# Designing a minibinder against a starvation-inducible DNA-binding protein

The surface covered by this binder brought together a loop near the target's N-terminus and two helical stretches, with nonpolar side chains lying among charged ones. The target was a starvation-inducible DNA-binding protein from Actinomycetota, and the binder was an 82-residue miniprotein that faced it with its first and third helices.

Target sequence: MGTRSTALDEAVRSEVGHLLEGVAVDLIALSLNLKQAHWHVQGPTFKQVHEQLDEVLADVRTYSDDAAERAITLEVSIDGRPAAVAKSSVADFRTGWLDAQEAVALVADELGAVAARAREALPTLEEKDPISHDLVVQIVSGLEKHLWMLRAQTR

Starting binder sequence: GLEELLREKDEFIADFERRYKKYQEYAKDYFENNDPALLIGDDEDSRRAKLEARDIEKAFGRLERAKADFFADFDARLAALQ

Predicted starting complex, target first:
């Protein structure tokens, strides 16, 4: 008979995995909004913002994969399909052309909202799974760094 | 000023030590509750055990990098106050 691959009991793994699923799904939704903005940005800072949004996207994709894979390691199945992502707390991004400064402001607000929601998981993660806590701390730190860099451009 | 910078250092050290101890306790509990032979097998349980061990190692690595980064910044800010 096989043994468990983690020290956490099943109830704890389920709770932690559900929190990680929420983080991962928010990040997938954010990645789609980042690409939408990337396609539609216009204006004097177009090239810089166009390329920066793809840089943010690359990190966001890594963060979502990291959160999802930790849940899988804890033996918690997650739902990252389009229907689940559509139900996330992340609001649909607007359609149509975006002035570069407006795109920066909207993306910064979305990054902040996703980071704030991820922060809400931290007290529980710190208590129940320090490894997942560490992971989400790094995700939040990365999102907030990108947020700071974007907001510096709106001055 | 200097007083604020030293307070930030004390807060960082306290947080670092708390997290380090929690990671150590988690890792110890993991080894005591799992068969070490799982780390050398090829089946699903072994793959999961290897992923858990890798995640633990990554968490310690990230914590050590955070310490290095903090003190690099701290040293630069301290020098700037001279």
């Amino acid at each position: 008979m096989g043994t468990r691959s983690t020290a956490l009991d099943e109830a704890v793994r389920s709770e932690v995995g559900h929190l990680l699923e929420g983080v991962a799904v928010d990040l997938i939704a954010l990645s789609l909004n980042l690409k939408q903005a990337h396609w539609h940005v216009q204006g004097p800072t177009f090239k810089q913002v166009h390329e920066q949004l793809d840089e943010v996207l690359a990190d966001v994709r890594t963060y979502s994969d990291d959160a999802a894979e930790r849940a899988i390691t804890l033996e918690v199945s997650i739902d990252g399909r389009p229907a689940a992502v559509a139900k996330s707390s992340v609001a649909d991004f607007r359609t149509g052309w975006l002035d570069a400064q407006e795109a920066v402001a909207l993306v910064a607000d979305e990054l902040g909202a996703v980071a704030a929601r991820a922060r809400e998981a931290l007290p529980t993660l710190e208590e129940k799974d320090p490894i997942s806590h560490d992971l989400v701390v790094q995700i939040v730190s990365g999102l907030e760094k990108h947020l700071w860099m974007l907001r510096a451009q709106t001055r | 000023g200097l007083e604020e910078l030293l307070r930030e250092k004390d807060e960082f050290i306290a947080d670092f030590e708390r997290r380090y101890k929690k990671y150590q306790e988690y890792a110890k509990d993991y080894f005591e509750n799992n068969d070490p032979a799982l780390l050398i097998g090829d089946d699903e349980d072994s793959r999961r055990a290897k992923l858990e061990a890798r995640d633990i190692e990554k968490a310690f690595g990230r914590l050590e990098r955070a310490k290095a980064d903090f003190f690099a910044d701290f040293d630069a800010r301290l020098a700037a106050l001279q």

Every structure and every verdict on binding here came from prediction, and nothing was measured. Each variant was made from the best design so far, called the reference, and compared with it.

## 1. Arg19 to Gly and Asp45 to Pro

In the starting binder, Arg19 on helix 1 formed a salt bridge with the target's Asp134, while Asp45 on helix 3 only grazed the target's Thr3. Mutating them to Gly and Pro, respectively, gave a variant that scored below the reference.

It could not be placed on the target with confidence. Loss of the salt bridge was one plausible cause, but glycine and proline both tend to destabilize helices, and the paired mutations could not be told apart.

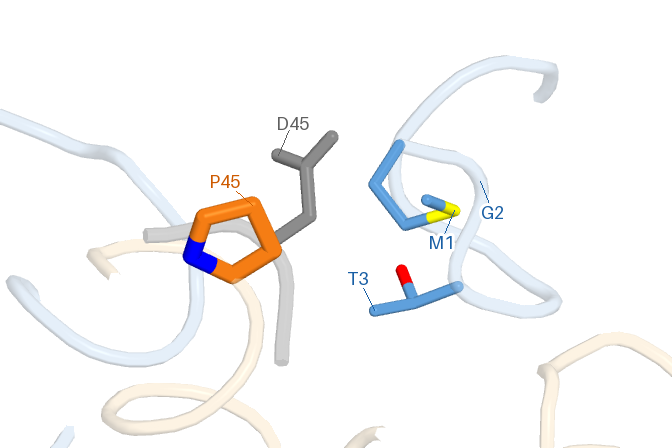
Asp45 to Pro near target Met1, Gly2 and Thr3, with the old side chain in gray, the new one in orange and the target's residues in blue. Dashes in these pictures mark polar contacts in a single prediction; some don't hold up in repeat predictions, and the text doesn't count them.

## 2. Tyr30 to Leu and Glu52 to Ser

The binder's Tyr30 lay against target Thr6 and Ala7 and hydrogen-bonded to the backbone of Ser5. Its Glu52 also touched Thr6 and paired with target Arg70. With Leu and Ser in their places, the design scored far below the reference.

No reliable pose emerged. Leucine lacks the ring and hydroxyl of tyrosine, and serine lacks the reach and charge of glutamate, so either mutation, or both, could have been responsible.

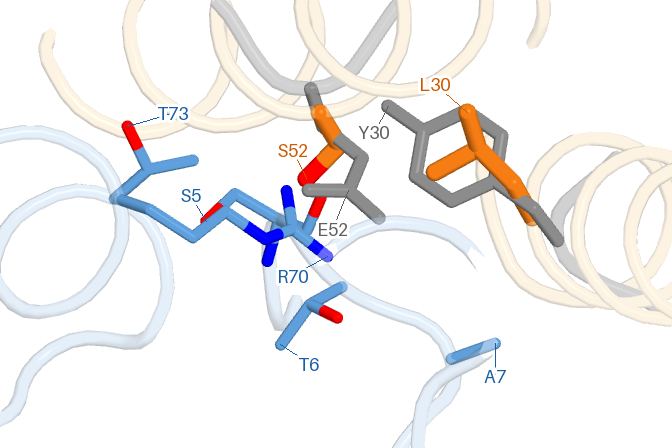
Tyr30 to Leu and Glu52 to Ser, laid onto the earlier design's pose beside target Ser5, Thr6, Ala7 and Arg70.

## 3. Tyr30 to Phe

This mutation removed only the hydroxyl through which the binder's Tyr30 reached the backbone of target Ser5. The variant scored about level with the reference, which stayed in place.

Phe30 retained just a light touch on target Thr6. The hydrogen bond therefore seemed dispensable, although it remained unclear whether the ring itself was needed.

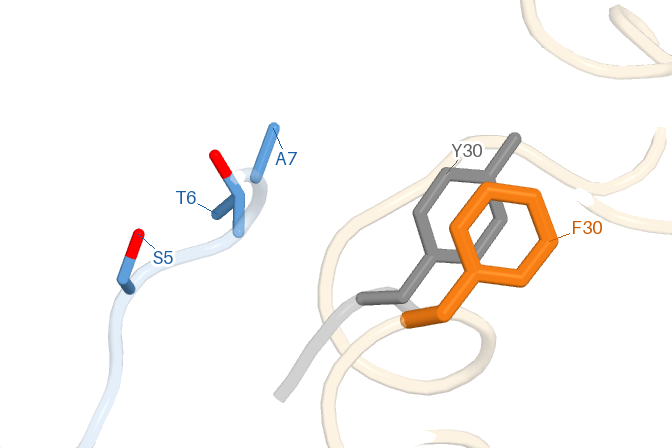
Tyr30 to Phe beside target Ser5, Thr6 and Ala7.

## 4. Tyr23 to Arg

Tyr23, on the binder's first helix, rested against target Pro130 and Asp134 and gave a hydrogen bond to the latter. Arginine here scored much the same as the reference and was not kept.

Arg23 covered the same residues, formed a salt bridge with Asp134 and hydrogen-bonded to the backbone of Pro130. The richer polar chemistry may have been offset by the cost of desolvating and ordering a long, charged side chain.

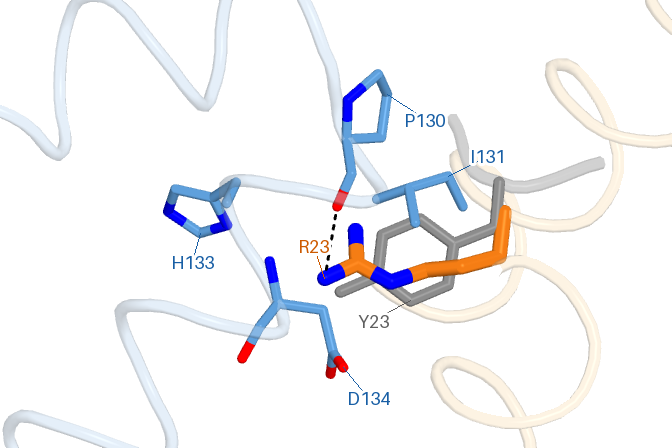
Tyr23 to Arg with target Pro130, Ile131, His133 and Asp134.

## 5. Tyr26 to Met

One turn along the helix, the binder's Tyr26 sat on a nonpolar patch made by target Leu8, Pro130 and Ile131. Its replacement by methionine scored far below the reference.

The prediction gave no dependable arrangement of the complex. Since methionine is also hydrophobic, nonpolar character alone was apparently insufficient. A broad, rigid ring was probably better suited to spanning the target's loop and the neighboring helix.

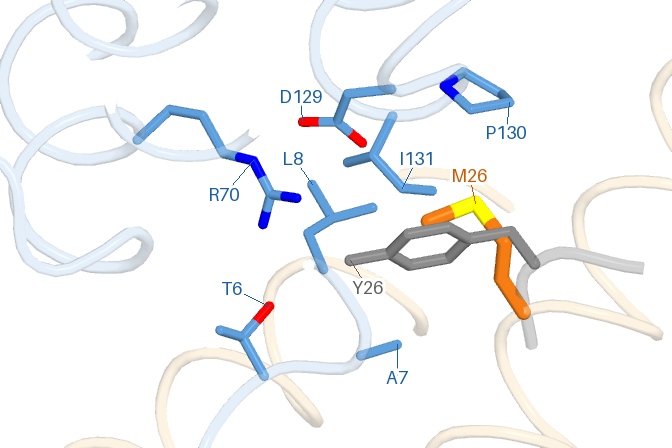
Tyr26 to Met among target residues including Leu8, Pro130 and Ile131.

## 6. Arg19 to Glu

Here the charge of the binder's Arg19, the partner of target Asp134, was reversed with no accompanying mutation. The result scored below the reference.

Its pose was too uncertain for contacts to be read. The likely problem was electrostatic: a carboxylate now stood where a positive group had complemented an acidic part of the target.

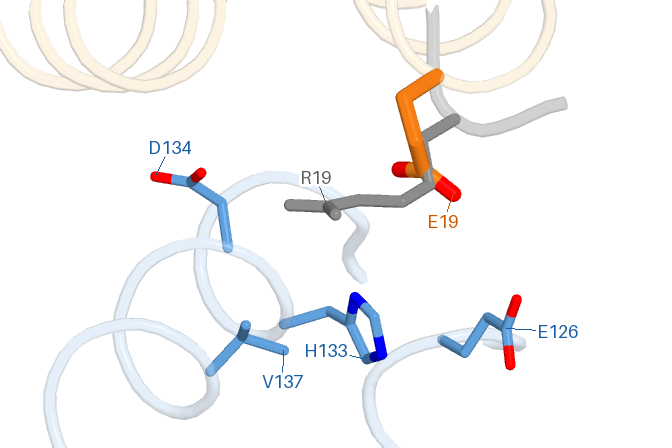
Arg19 to Glu near target Glu126, His133, Asp134 and Val137.

## 7. Leu51 to Tyr and Arg62 to Tyr

Two residues on binder helix 3 became tyrosines. Leu51 had only brushed target Thr73, whereas Arg62 had made a salt bridge with Asp134 and lain against Gln138. Together the mutations scored below the reference, which was still the starting design.

The variant had no convincing placement. Removing a positive charge beside Asp134 may have hurt, but crowding by the larger ring at position 51 could not be excluded.

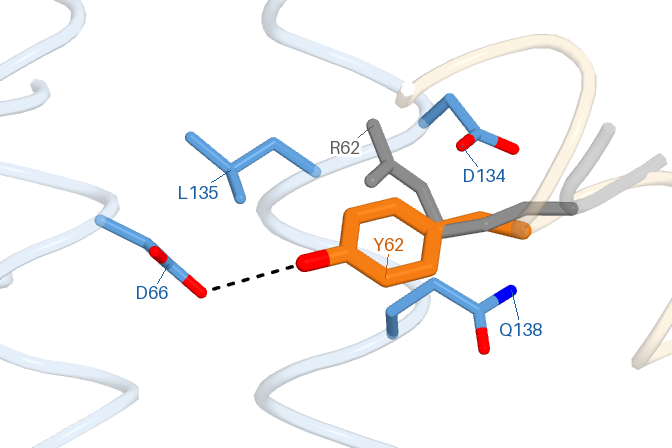
Arg62 to Tyr with target Asp66, Asp134, Leu135 and Gln138.

## 8. Arg48 to Tyr

Arg48, early in binder helix 3, contacted target Ser5 and formed a salt bridge with Glu75. With tyrosine there, the variant scored above the reference and took its place.

Tyr48 gave up the salt bridge but stayed against Ser5 and Glu75, and it also reached target Thr73. An exposed ion pair often contributes little because water competes for both partners, so a ring lying across this surface was plausibly worth more.

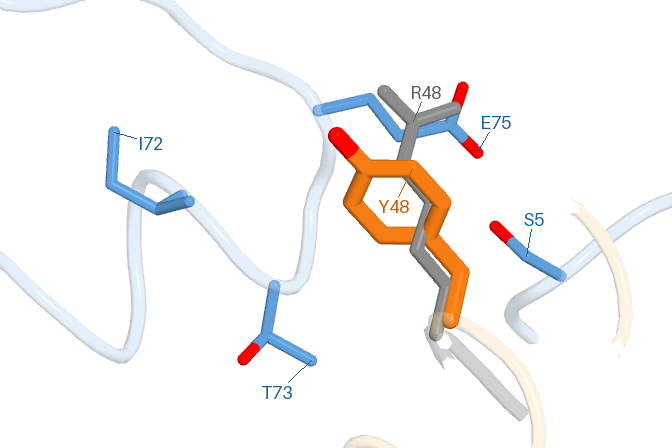
Arg48 to Tyr beside target Ser5, Ile72, Thr73 and Glu75.

## 9. Glu52 to Arg

In the binder now carrying Tyr48, Glu52 leaned on target Thr6 and paired with Arg70. Mutation to arginine scored far below the reference.

No trustworthy pose was obtained, but exchanging attraction to Arg70 for repulsion, with added bulk, offered a ready explanation. It also made the loss of Glu52 a stronger suspect in variant 2, although neither mutation in that variant was tested alone.

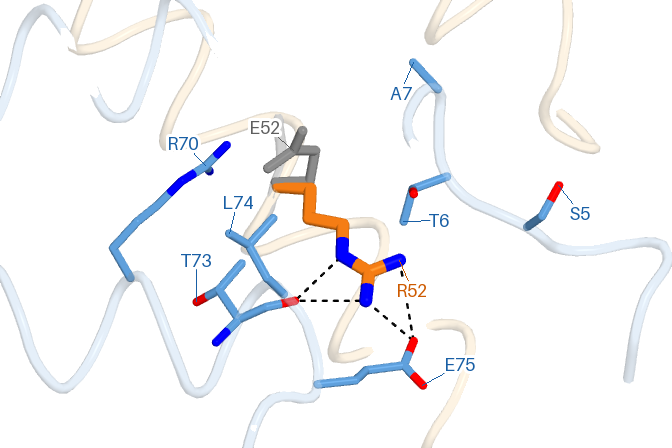
Glu52 to Arg among target residues including Thr6, Arg70 and Thr73.

## 10. Tyr23 to Val

The binder's Tyr23, still against target Pro130 and hydrogen-bonded to Asp134, was this time shortened to valine. This design scored above the reference, and Val23 was carried forward alongside Tyr48.

Valine kept the contact with Pro130 and exchanged Asp134 for target Ile131. Tyrosine and arginine had both made polar contacts with Asp134 and had fared alike. The position thus seemed better used by a compact hydrophobic group fitted to the nonpolar patch.

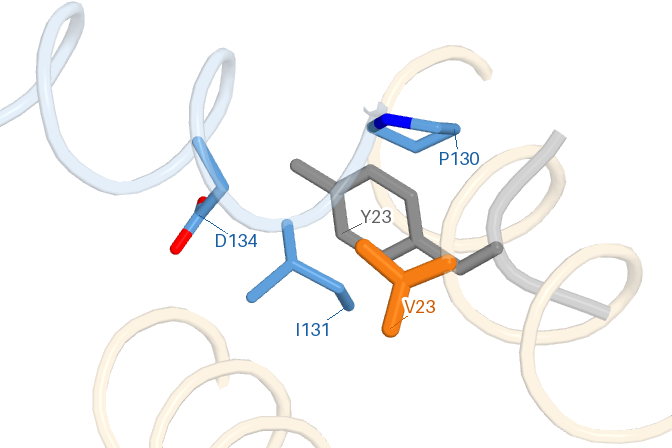
Tyr23 to Val with target Pro130, Ile131 and Asp134.

## 11. Arg19 to Glu

The charge reversal at binder position 19 was repeated in the new reference, where Arg19 lay along target His133 and Val137 as well as pairing with Asp134. Again it scored below the reference.

This time the contacts could be read. Glu19 hydrogen-bonded to His133 but lost the arginine's packing and salt bridge, and the neighboring bridge from binder Arg18 to target Glu126 also disappeared. The same result in two backgrounds supported a preference for positive charge here.

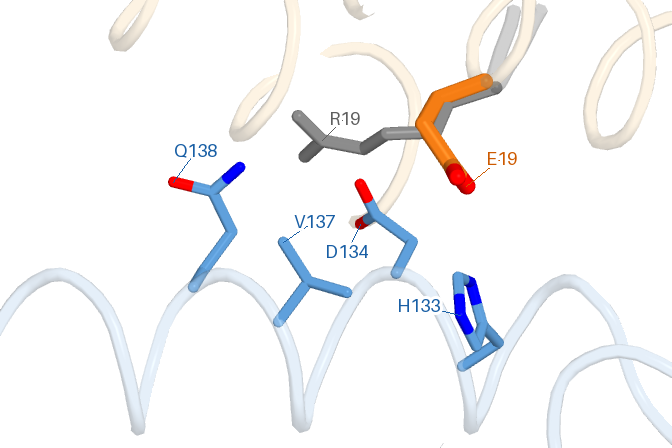
Arg19 to Glu beside target His133, Asp134, Val137 and Gln138.

## 12. Asp45 to Ser

In the current reference, the binder's Asp45 touched target Met1 and formed a salt bridge with Arg4. A serine at this position scored on a par with the reference, so the aspartate stayed.

Ser45 made only a glancing contact with target Ser5. The lost interactions had been absent from the starting complex and involved a chain end that was probably mobile, which may explain why they counted for little.

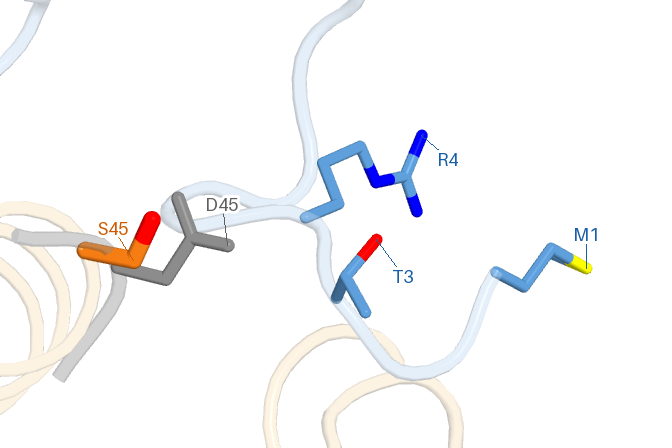
Asp45 to Ser near target Met1, Thr3 and Arg4.

## 13. Tyr26 to Ile

The ring of binder Tyr26 now covered target Ala7 in addition to Leu8, Pro130 and Ile131. When isoleucine replaced it, the variant scored far below the reference.

Ile26 still met Pro130 and Ile131 but no longer reached Ala7 or Leu8, and binder Val23 lost its contact with Pro130. Taken with the methionine result, this suggested that the tyrosine's size and shape let it engage loop and helix at once, a role that neither aliphatic substitute could fill.

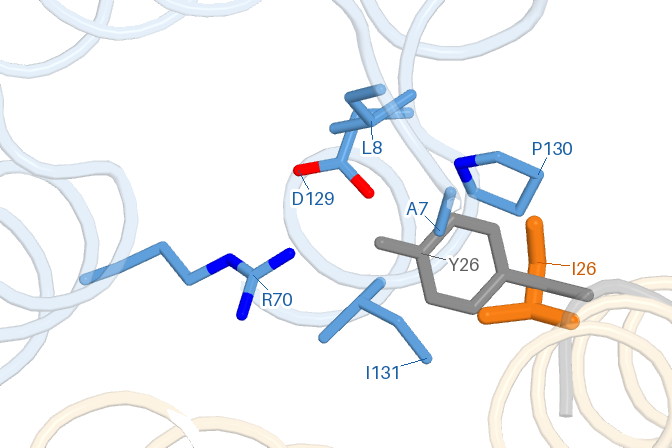
Tyr26 to Ile among target residues including Ala7, Leu8, Pro130 and Ile131.

## 14. Asn34 to Val and Arg54 to Glu

Asn34, in the loop after binder helix 1, rested on target Thr3, and Arg54 on helix 3 skimmed target Glu69 and Thr73. The variant with Val34 and Glu54 scored above the reference, and both mutations were retained.

Val34 hardly met Thr3, and Glu54 had no persistent partner on the target, so the contacts did not explain the gain. A change in the binder's own conformation or in longer-range electrostatics was possible, but neither mutation could be credited separately.

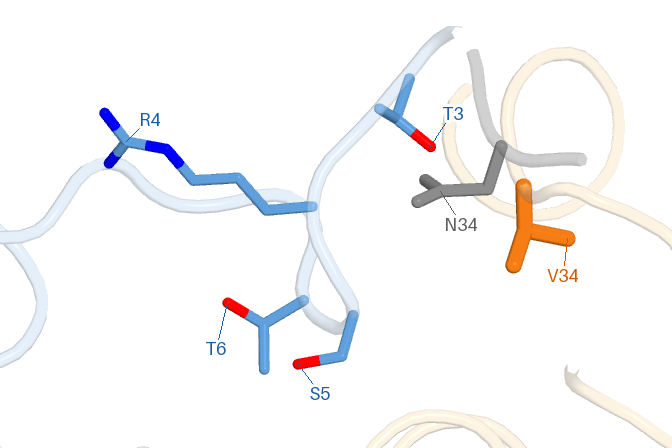
Asn34 to Val beside target Thr3, Arg4, Ser5 and Thr6.

## 15. Tyr30 to Phe

The hydroxyl of binder Tyr30 was removed again, now from a reference in which the side chain lay along target Ser5, Thr6 and Ala7 and hydrogen-bonded to the Ser5 backbone. The two designs scored about alike, and tyrosine remained.

Phe30 kept its packing against Thr6 alone. As in variant 3, the hydrogen bond appeared to add little, perhaps because water could satisfy the loop's backbone equally well.

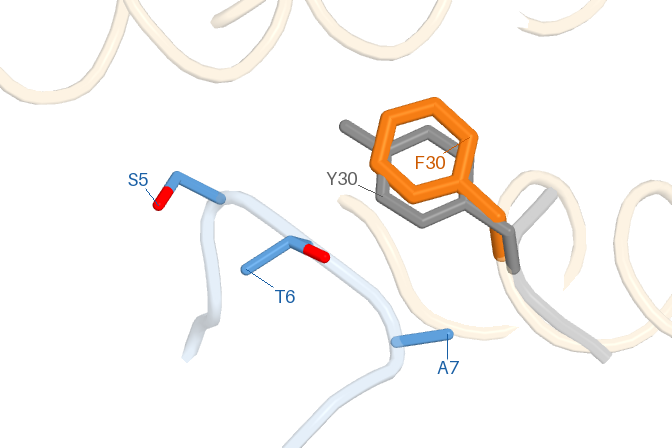
Tyr30 to Phe with Ser5, Thr6 and Ala7 of the target.

## 16. Asp35 to Asn

The binder's loop residue Asp35, in marginal contact with target Thr3, was mutated to its neutral amide. Scoring roughly even with the reference, the variant was not adopted.

Asn35 touched Thr3 just as lightly, consistent with a peripheral position where the charge mattered little.

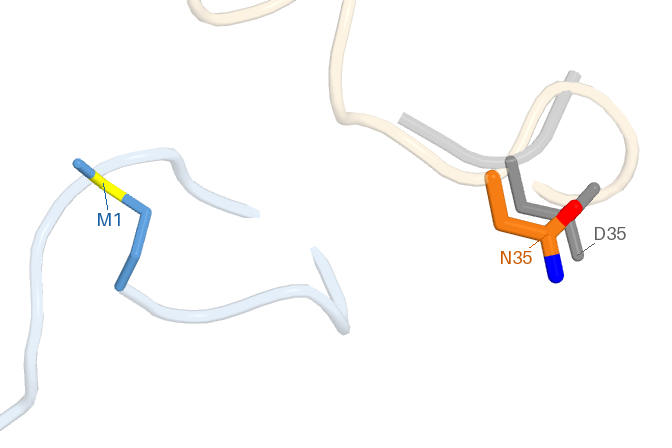
Asp35 to Asn shown with target Met1.

## The final design and the target's preferences

The best design was variant 14, which carried Tyr23 to Val, Asn34 to Val, Arg48 to Tyr and Arg54 to Glu. It scored far above the starting design, and its interface was predicted with confidence.

Final binder sequence: GLEELLREKDEFIADFERRYKKVQEYAKDYFENVDPALLIGDDEDSRYAKLEAEDIEKAFGRLERAKADFFADFDARLAALQ

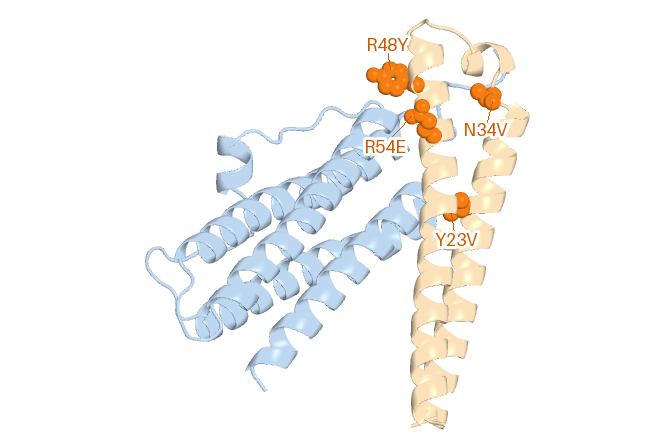
The whole final complex, with the target in pale blue, the binder in pale orange and the side chains that differ from the start as orange spheres.

The predictions favored close nonpolar coverage of the target's Ala7, Leu8, Pro130 and Ile131. On the binder, that meant a large aromatic residue, tyrosine, at position 26 and a compact valine at 23. Binder Ile56 and Ala59 also met Ile131, though they were never varied. At position 48, a tyrosine against target Thr73 and Glu75 was preferred to a salt-bridging arginine.

Around this center, the predictions favored complementary charges: binder Glu52 facing target Arg70, and binder Arg19 facing target Asp134. The binder's Asp55 and Arg62 joined those respective pairings, and its Arg18 met target Glu126, but none of these was tested alone. The hydroxyl of binder Tyr30 and the charges at 35 and 45 appeared optional. For predicted binding, the changes to avoid were trading the ring at 26 for an aliphatic side chain, placing a positive charge at 52, and placing a negative charge at 19.